# Shaping an antibody Fv against gp17

The binder covered a mixed surface of helices, strands and loops on tail completion protein gp17 from Wohlfahrtiimonas chitiniclastica, where charged side chains lay among hydrophobic ones. All structures and binding effects described here were computed, not measured.

Target sequence: MNQLIFNLFYQDDELKKLLTHKGMPQIFSGGLAPLDGALPYVTWQIISKVPTQTMGNQTKNNRSRIQFDIYSSDERQALQIQKLFNQRLERIGYVLRSAGPMREPETKHYRISQDVSFITGDLYE

Starting Fv: VH: QVQLQQWGAGLLKPSETLSLTCAVYGGSITSALWSWIRQPPGKGLEWIGEITRSLAIYYNPSLKSRVTMSVDTSKNQFSLKVSSVTAADTAVYFCARISLDMRGMDVWGKGTTVTVSS VL: QSVLTQPPSASGTPGQRVSISCSGSSSEFAYLNVWWYQQLPGTAPKLLIFYNNNRPSGVPDRFSGSKSGTSASLAISGLRSEDEADYYCAAFPISLSANVFGTGTKVTVL

In silico complex, binder last:
């Protein structure tokens, strides 16, 4: 899962430019954030992972629901990251819901939250 | 239900530009992804590129410098151009639909044979 | 450059089971889904299997797919003369943003 998420954002030249700070990828798991407060950045977390078994005795597929949060000080930049990310998803996944841009009351940063569904093979085995 | 009809010039000289068009019947071009694939005589399939619903375009890295794909939503058509052709571009060229539910090429055109003469 | 390797040929007699392997040269392949296409002689390819092991409507249940980490497989049970075709696996490496077809396998019915 971590490698799949990294490749979604960091193997696209435009997204890589937007999500690199001091040579470091700005893509974080769970509730983590850049220690130096750099923007923009993206977080991801697994919401659910459900095995999907099809006919026969073949390997299991998994349907994963993953929440992505895009943070930026600039509303247009948050929307640009969302657009580029959604373009990357069109072949491999589904956007289940999207919320924002929302302005965080304390930081005044913009946040876009998206839940995405992926079908993957048996990633943990 | 969805059907694809493709056309374009089948005989070219080296350095010319290949131009092919694919028309979509029985469905909207905005409801799926669309791809071009080629097959040299006696060889395997080579993916050329695809157009997404958001009109983003992805190309085969080995062909990217010579290939242009486009879509005309008003005509429900998508097109391929390959510049500076050589004998290596001799192939059958297919257009295909990539459905959203299968993410695979589930509808194919019949193919257009393109020959690049010496 | 990612390559999906298949055996160049496979054969069987009517009623036998034939299996075709598909393997990727990249560690990314372990995380990718696989599609299979059948190409009858002189025709366009046809989608046979999607998302590793699912059949589109109209594809007989004697065709089955599987994927385990670094390897994918297409099996044809109850082989019939009409199954004589070329078979291609495919995947979409996210690192390339590109579809990759396998090298192809010619199935011959003896």
């Amino acid at each position: 899962m971590n490698q799949l998420i990294f490749n979604l954002f960091y193997q696209d030249d435009e997204l890589k430019k937007l999500l690199t700070h001091k040579g470091m990828p700005q893509i974080f798991s769970g509730g983590l954030a850049p220690l130096d407060g750099a923007l923009p950045y993206v977080t991801w977390q697994i919401i659910s992972k459900v095995p999907t078994q099809t006919m026969g005795n073949q390997t299991k597929n998994n349907r994963s629901r993953i929440q992505f949060d895009i943070y930026s000080s600039d509303e247009r930049q948050a929307l640009q990251i969302q657009k580029l990310f959604n373009q990357r998803l069109e072949r491999i996944g589904y956007v289940l819901r999207s919320a924002g841009p929302m302005r965080e009351p304390e930081t005044k940063h913009y946040r876009i939250s998206q839940d995405v569904s992926f079908i993957t093979g048996d990633l943990y085995e | 239900q969805v059907q694809l009809q493709q056309w374009g010039a089948g005989l070219l000289k080296p350095s010319e530009t290949l131009s092919l068009t694919c028309a979509v019947y029985g469905g909207s071009i905005t409801s799926a992804l669309w791809s071009w694939i080629r097959q040299p005589p006696g060889k395997g399939l080579e993916w050329i590129g695809e157009i997404t619903r958001s009109l983003a375009i992805y190309y085969n890295p080995s062909l990217k410098s010579r290939v242009t794909m486009s879509v005309d939503t008003s005509k429900n058509q998508f097109s391929l151009k390959v510049s500076s052709v050589t004998a290596a571009d001799t192939a059958v060229y297919f257009c295909a639909r990539i459905s959203l539910d299968m993410r695979g090429m589930d509808v194919w055109g019949k193919g257009t044979t393109v020959t690049v003469s010496s | 450059q990612s390559v999906l390797t298949q055996p160049p040929s496979a054969s069987g007699t009517p009623g036998q089971r034939v299996s075709i392997s598909c393997s990727g040269s990249s560690s990314e392949f372990a995380y990718l889904n696989v599609w299979w296409y059948q190409q009858l002689p002189g025709t366009a390819p046809k989608l046979l299997i999607f998302y590793n092991n699912n059949r589109p409507s109209g594809v007989p249940d004697r065709f089955s797919g599987s994927k385990s980490g670094t390897s994918a497989s297409l099996a044809i049970s109850g082989l019939r003369s009409e199954d004589e075709a070329d078979y291609y696996c495919a995947a979409f490496p996210i690192s390339l943003s590109a579809n990759v077809f396998g090298t192809g396998t010619k199935v011959t019915v003896l």

Numbering runs sequentially along each chain. Binder residues carry VH or VL, and all others belong to the target. Initially, loops from both antibody chains converged on the helix bearing Glu90 and Arg91, while VL also reached Leu4, Asn61 and Ile119. Each candidate was made from and compared with the parent, the best design so far.

## Serine in place of VL Tyr31, aspartate in place of VL Asn33

Our model estimated that these CDR-L1 replacements greatly diminished binding. The tyrosine had rested against Leu123, and the asparagine had hydrogen-bonded to the Ile119 backbone. The candidate could not be placed reliably, so its contacts offered no explanation.

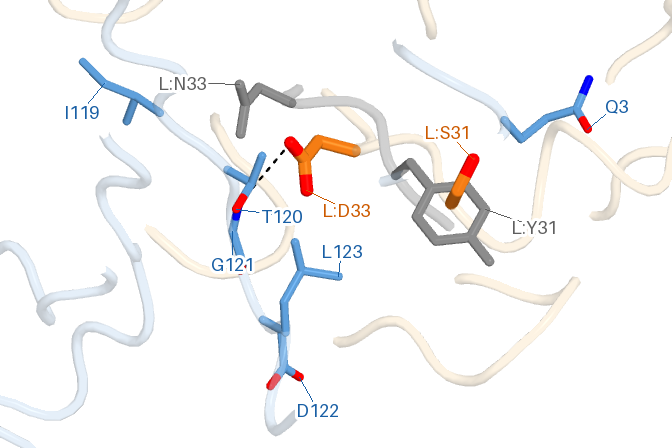
VL Ser31 and VL Asp33 are shown near Ile119 and Leu123, with old side chains gray, new ones orange and target residues blue. Each close-up shows one of several predicted models, with close polar atoms joined by dashes; the description keeps to bonds found in a majority of the models.

## Asparagine in place of VH Ser54, arginine in place of VL Tyr31, threonine in place of VL Ser97

For this variant, the interface was predicted to bind far worse. The serines, in CDR-H2 and CDR-L3, had hydrogen-bonded to Glu90 and Arg88 respectively. No dependable complex emerged. Both candidates so far had removed VL Tyr31, hinting that its packing on Leu123 mattered, though neither isolated it.

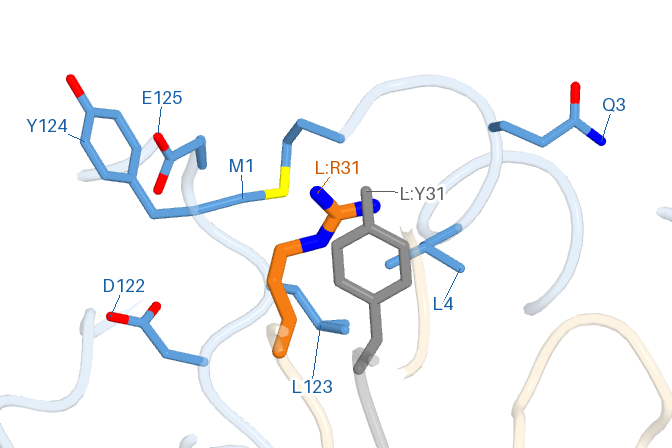
VL Arg31 is shown with Gln3, Leu4 and Leu123.

## Phenylalanine in place of VH Tyr58

With phenylalanine at this CDR-H2 position, the binder was expected to bind more tightly. Tyrosine had only grazed Gln87 and Arg88, whereas phenylalanine packed against both, and VL Phe92 gained contact with Ile92. Shedding the hydroxyl probably let the ring settle against the nonpolar portions of those side chains. This candidate became the parent.

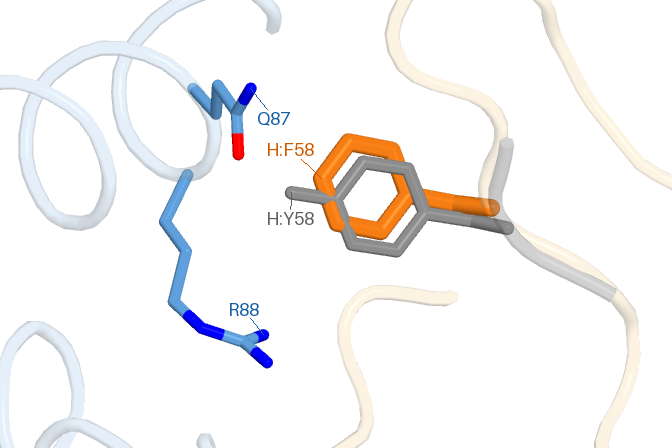
VH Phe58 is shown with Gln87 and Arg88.

## Proline in place of VL Ile94

Predicted binding dropped with proline in CDR-L3. Isoleucine had covered Leu4, Asn7, Leu8 and Ile92, but proline reached only the first two, and VH Glu50 stopped packing against Arg91. In this setting, the compact ring apparently covered too little of a largely hydrophobic patch.

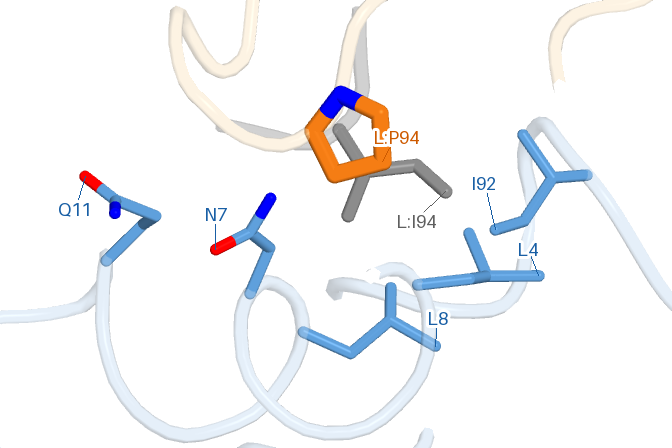
VL Pro94 is shown with Leu4, Asn7, Leu8 and Ile92.

## Aspartate in place of VL Asn33, leucine in place of VL Tyr51, histidine in place of VL Asn99

In this variant, the modelled interaction was strengthened. In CDR-L2, tyrosine had touched Ile119 and made a backbone hydrogen bond with Asn61, while leucine packed across Asn61, Ile119, Thr120 and Gly121. The aspartate kept a bond to the Gly121 backbone but lost that to Ile119, and the CDR-L3 histidine gave up a bond to Arg91.

The binder also shifted, bringing VH Phe58 onto Arg91 and VH Arg53 onto Gly93 and Tyr94. Broader packing may have outweighed the lost bonds, but no single replacement could be credited. All three were carried forward.

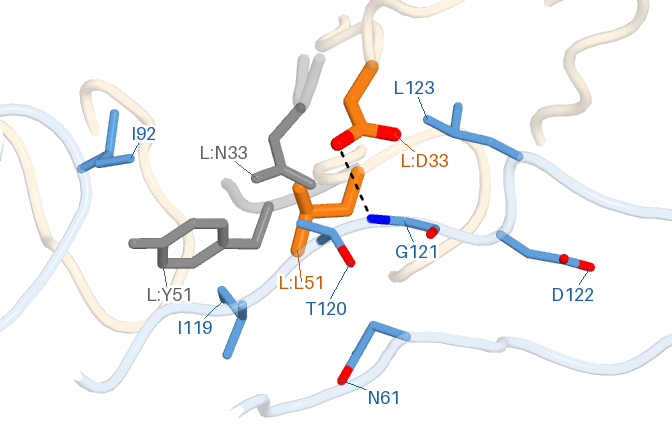
VL Leu51 and VL Asp33 are shown with Asn61, Ile119, Thr120 and Gly121.

## Tyrosine in place of VH Phe58, asparagine in place of VL Asp33, tyrosine in place of VL Leu51

Our model estimated that these reversions diminished binding. As the pose shifted, hydrogen bonds formed with Gln87, Ile119 and Asn61, but these positions stopped packing against Gln87, Arg88, Thr120 and Gly121. Close fit again seemed worth more than added polar contacts, and the parent stayed.

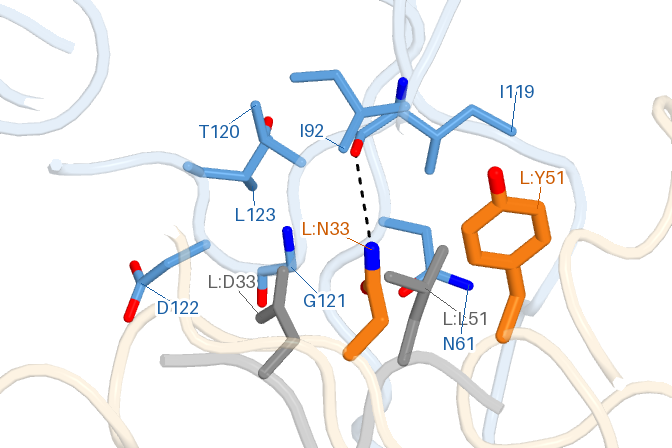
VL Tyr51 and VL Asn33 are shown with Asn61, Ile119 and Gly121.

## Alanine in place of VH Glu50

For the alanine variant, the interface was computed to bind far worse. This CDR-H2 glutamate had formed a salt bridge with Arg91, which a methyl group cannot do. No reliable pose remained, suggesting that the charge pair anchored the complex.

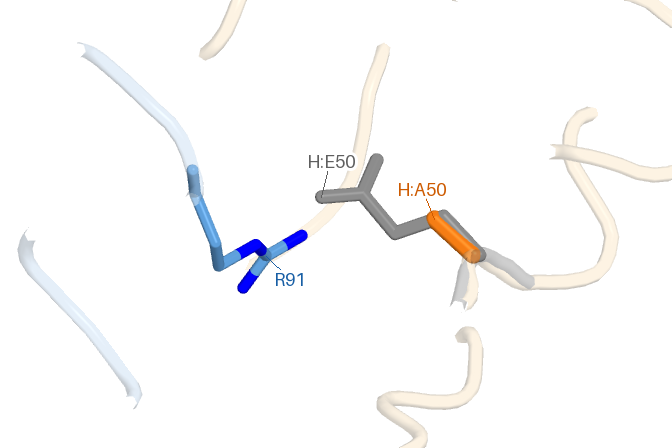
VH Ala50, laid onto the parent's pose, is shown with Arg91.

## Glutamate in place of VH Leu33, asparagine in place of VH Ser54, histidine in place of VL Asn54

With these replacements, the binder was predicted to bind much more loosely. The CDR-H1 leucine had leaned on Arg91, the serine had bonded to Glu90, and the CDR-L2 asparagine had bonded to Asn61 and the Lys60 backbone. A new acid near Glu90 might have been repelled, but without a trustworthy structure the cause stayed open.

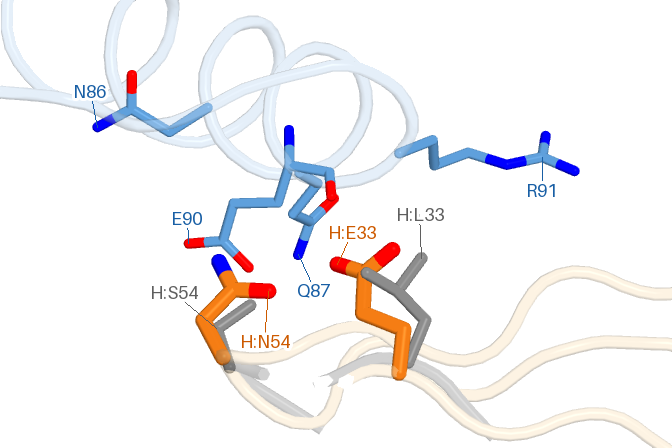
VH Glu33 and VH Asn54, laid onto the parent's pose, are shown with Glu90 and Arg91.

## Methionine in place of VH Phe58, arginine in place of VL Ser95

Given this pair, computed binding dropped. Methionine kept the ring's contact with Arg91 but lost Gln87 and Arg88. The CDR-L3 arginine lay against Gln11, which serine had only brushed, apparently without making up the difference.

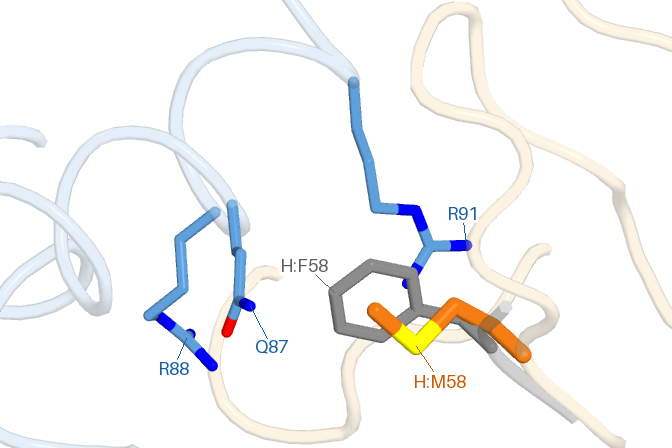
VH Met58 is shown with Gln87, Arg88 and Arg91.

## Aspartate in place of VH Arg103

In the aspartate variant, the predicted interaction was severely weakened. The CDR-H3 arginine had packed against Ile92 and Ile119 and bonded to the Ile119 backbone. The candidate found no convincing placement, plausibly because a short acid has neither arginine's reach nor its hydrogen-bond donors.

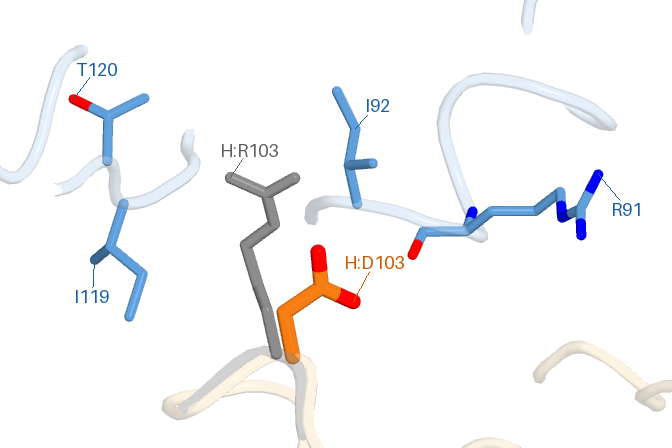
VH Asp103, laid onto the parent's pose, is shown with Ile92 and Ile119.

## Isoleucine in place of VH Phe58, proline in place of VH Leu100, lysine in place of VL Glu28

Our model estimated that this combination sharply diminished binding. Isoleucine retained only Arg91. The CDR-H3 leucine had covered Ile92, Gly93 and Tyr94, whereas proline scarcely reached Tyr94, and the CDR-L1 lysine lost a faint contact with Asn7. A salt bridge between VH Asp101 and Arg63 also vanished, so the damage was probably shared.

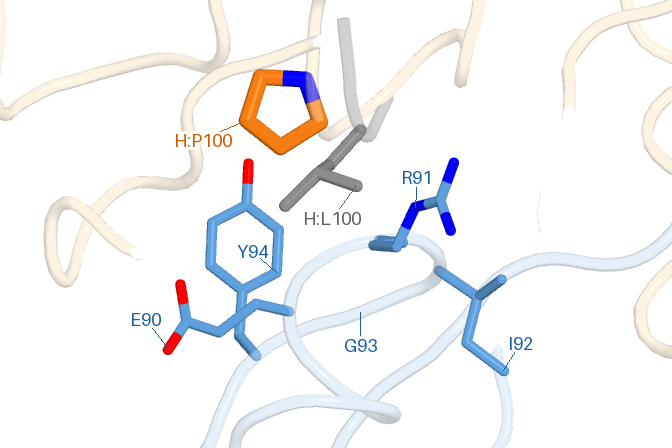
VH Pro100 is shown with Ile92, Gly93 and Tyr94.

## Glycine in place of VH Arg103, valine in place of VL Ile94

For this variant, the interface was expected to bind far worse. Valine preserved the contacts with Leu4, Asn7 and Leu8, while glycine made no lasting contact. Losing the arginine's hold on Ile92 and Ile119 was the likelier cause, consistent with the aspartate result.

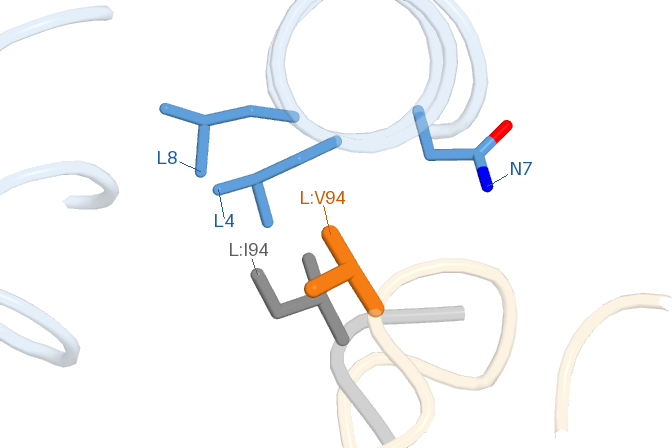
VL Val94 is shown with Leu4, Asn7 and Leu8.

## Methionine in place of VH Arg53, glutamate in place of VH Phe58, glutamine in place of VL Glu28

Once these replacements were made, the modelled binder held the target far more loosely. In CDR-H2, methionine still touched Tyr94 but lost the bond to the Gly93 backbone, and glutamate kept only Arg91. Glutamine made no stable contact. Nearby, VH Ala56 left Gln87 and VH Ser54 lost its backbone bond to Glu90, suggesting that the loop's grip had slackened.

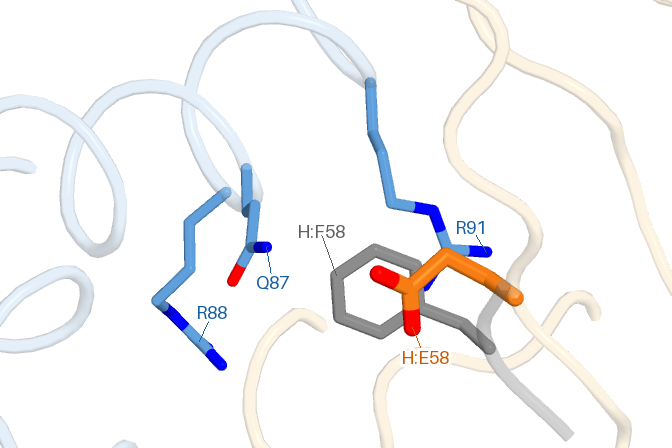
VH Glu58 is shown with Gln87, Arg88 and Arg91.

## Asparagine in place of VH Leu33, proline in place of VL Ile94

Given these replacements, predicted binding rose. Asparagine traded leucine's packing on Arg91 for a hydrogen bond to the Glu90 backbone. VH Arg53 also bonded to that backbone, and VL Asn53 to Asp122, although some other contacts lapsed.

This time proline kept all the isoleucine's partners in the parent: Leu4, Asn7 and Leu8. The earlier shift in pose or the accompanying asparagine may explain the contrast with proline alone. Both replacements were carried forward.

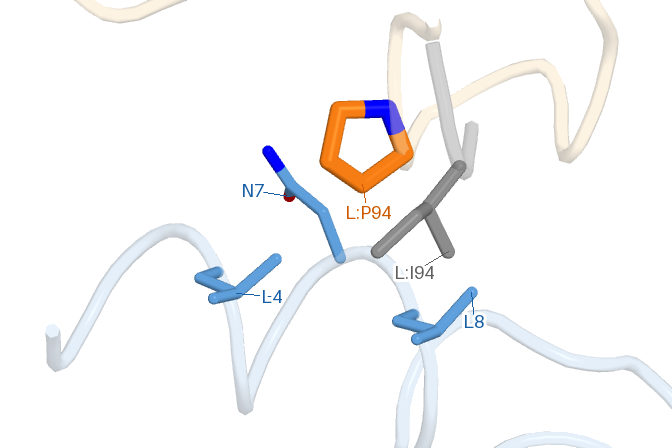
VL Pro94 is shown with Leu4, Asn7 and Leu8.

## Leucine in place of VL Phe92

In the leucine variant, the computed interaction was weakened. The CDR-L3 phenylalanine had spanned Leu8, Arg91 and Ile92, but leucine reached only Arg91, and VL Pro94 lost Leu4 and Leu8. The larger ring seemed to bridge the two helical segments.

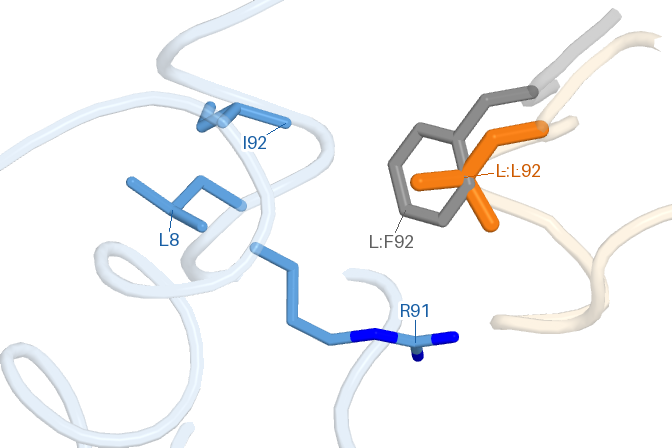
VL Leu92 is shown with Leu8, Arg91 and Ile92.

## Arginine in place of VL Asp33

Our model estimated that arginine here diminished binding. It exchanged the bond to the Gly121 backbone for bonds to Asn61 and the Thr120 backbone. Meanwhile, VL Leu51 lost Thr120 and Gly121, and VH Arg103 stopped packing against Ile119. The long side chain probably crowded its neighbours, and the parent was retained.

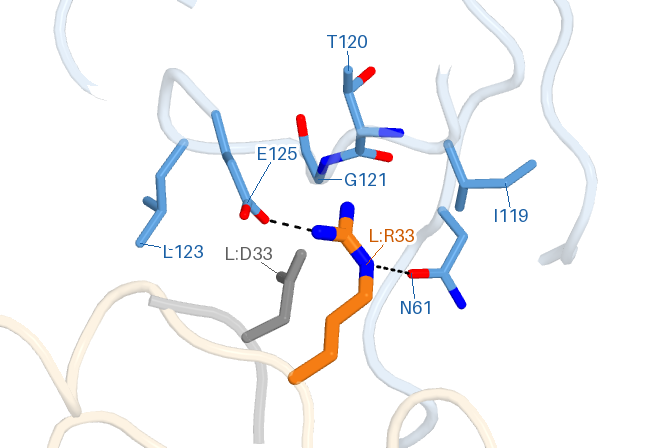
VL Arg33 is shown with Asn61, Ile119, Thr120 and Gly121.

## The final design

The best design combined VH Asn33 and VH Phe58 with VL Asp33, VL Leu51, VL Pro94 and VL His99. It was predicted to bind far better than the start, with a confidently modelled interface.

Final Fv: VH: QVQLQQWGAGLLKPSETLSLTCAVYGGSITSANWSWIRQPPGKGLEWIGEITRSLAIFYNPSLKSRVTMSVDTSKNQFSLKVSSVTAADTAVYFCARISLDMRGMDVWGKGTTVTVSS VL: QSVLTQPPSASGTPGQRVSISCSGSSSEFAYLDVWWYQQLPGTAPKLLIFLNNNRPSGVPDRFSGSKSGTSASLAISGLRSEDEADYYCAAFPPSLSAHVFGTGTKVTVL

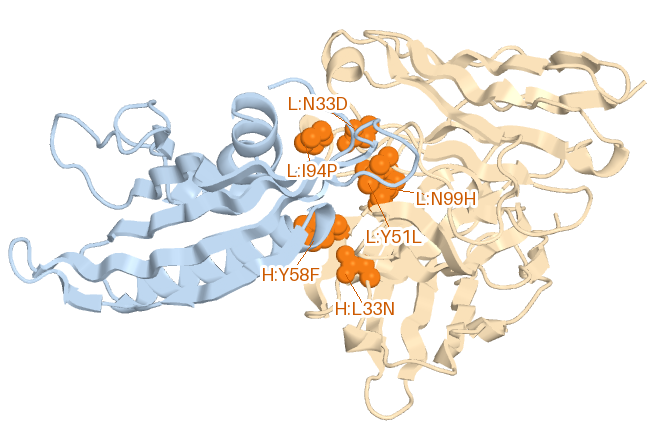
The final complex is shown with the target pale blue, the binder pale orange and side chains differing from the start as orange spheres.

## What gp17 wanted from a binder

The predictions favored an acid at VH 50 to pair with Arg91, and a long hydrogen-bond donor, arginine, at VH 103 beside Ile92 and Ile119. They preferred phenylalanine at VH 58, across Gln87, Arg88 and Arg91, and at VL 92, reaching Leu8 and Ile92. In combinations only, they favored leucine at VL 51 and short polar residues at VH 33 and VL 33 that bonded to the target backbone. VL 94 suited a nonpolar residue that kept Leu8 covered.

The predictions argued against shortening VH Glu50 or VH Arg103, giving up either phenylalanine ring, or placing bulky arginine at VL 33. Replacing VL Tyr31, VH Ser54 or VH Leu100 also looked risky, though none was tested alone. Extra hydrogen bonds did not reliably repay lost packing.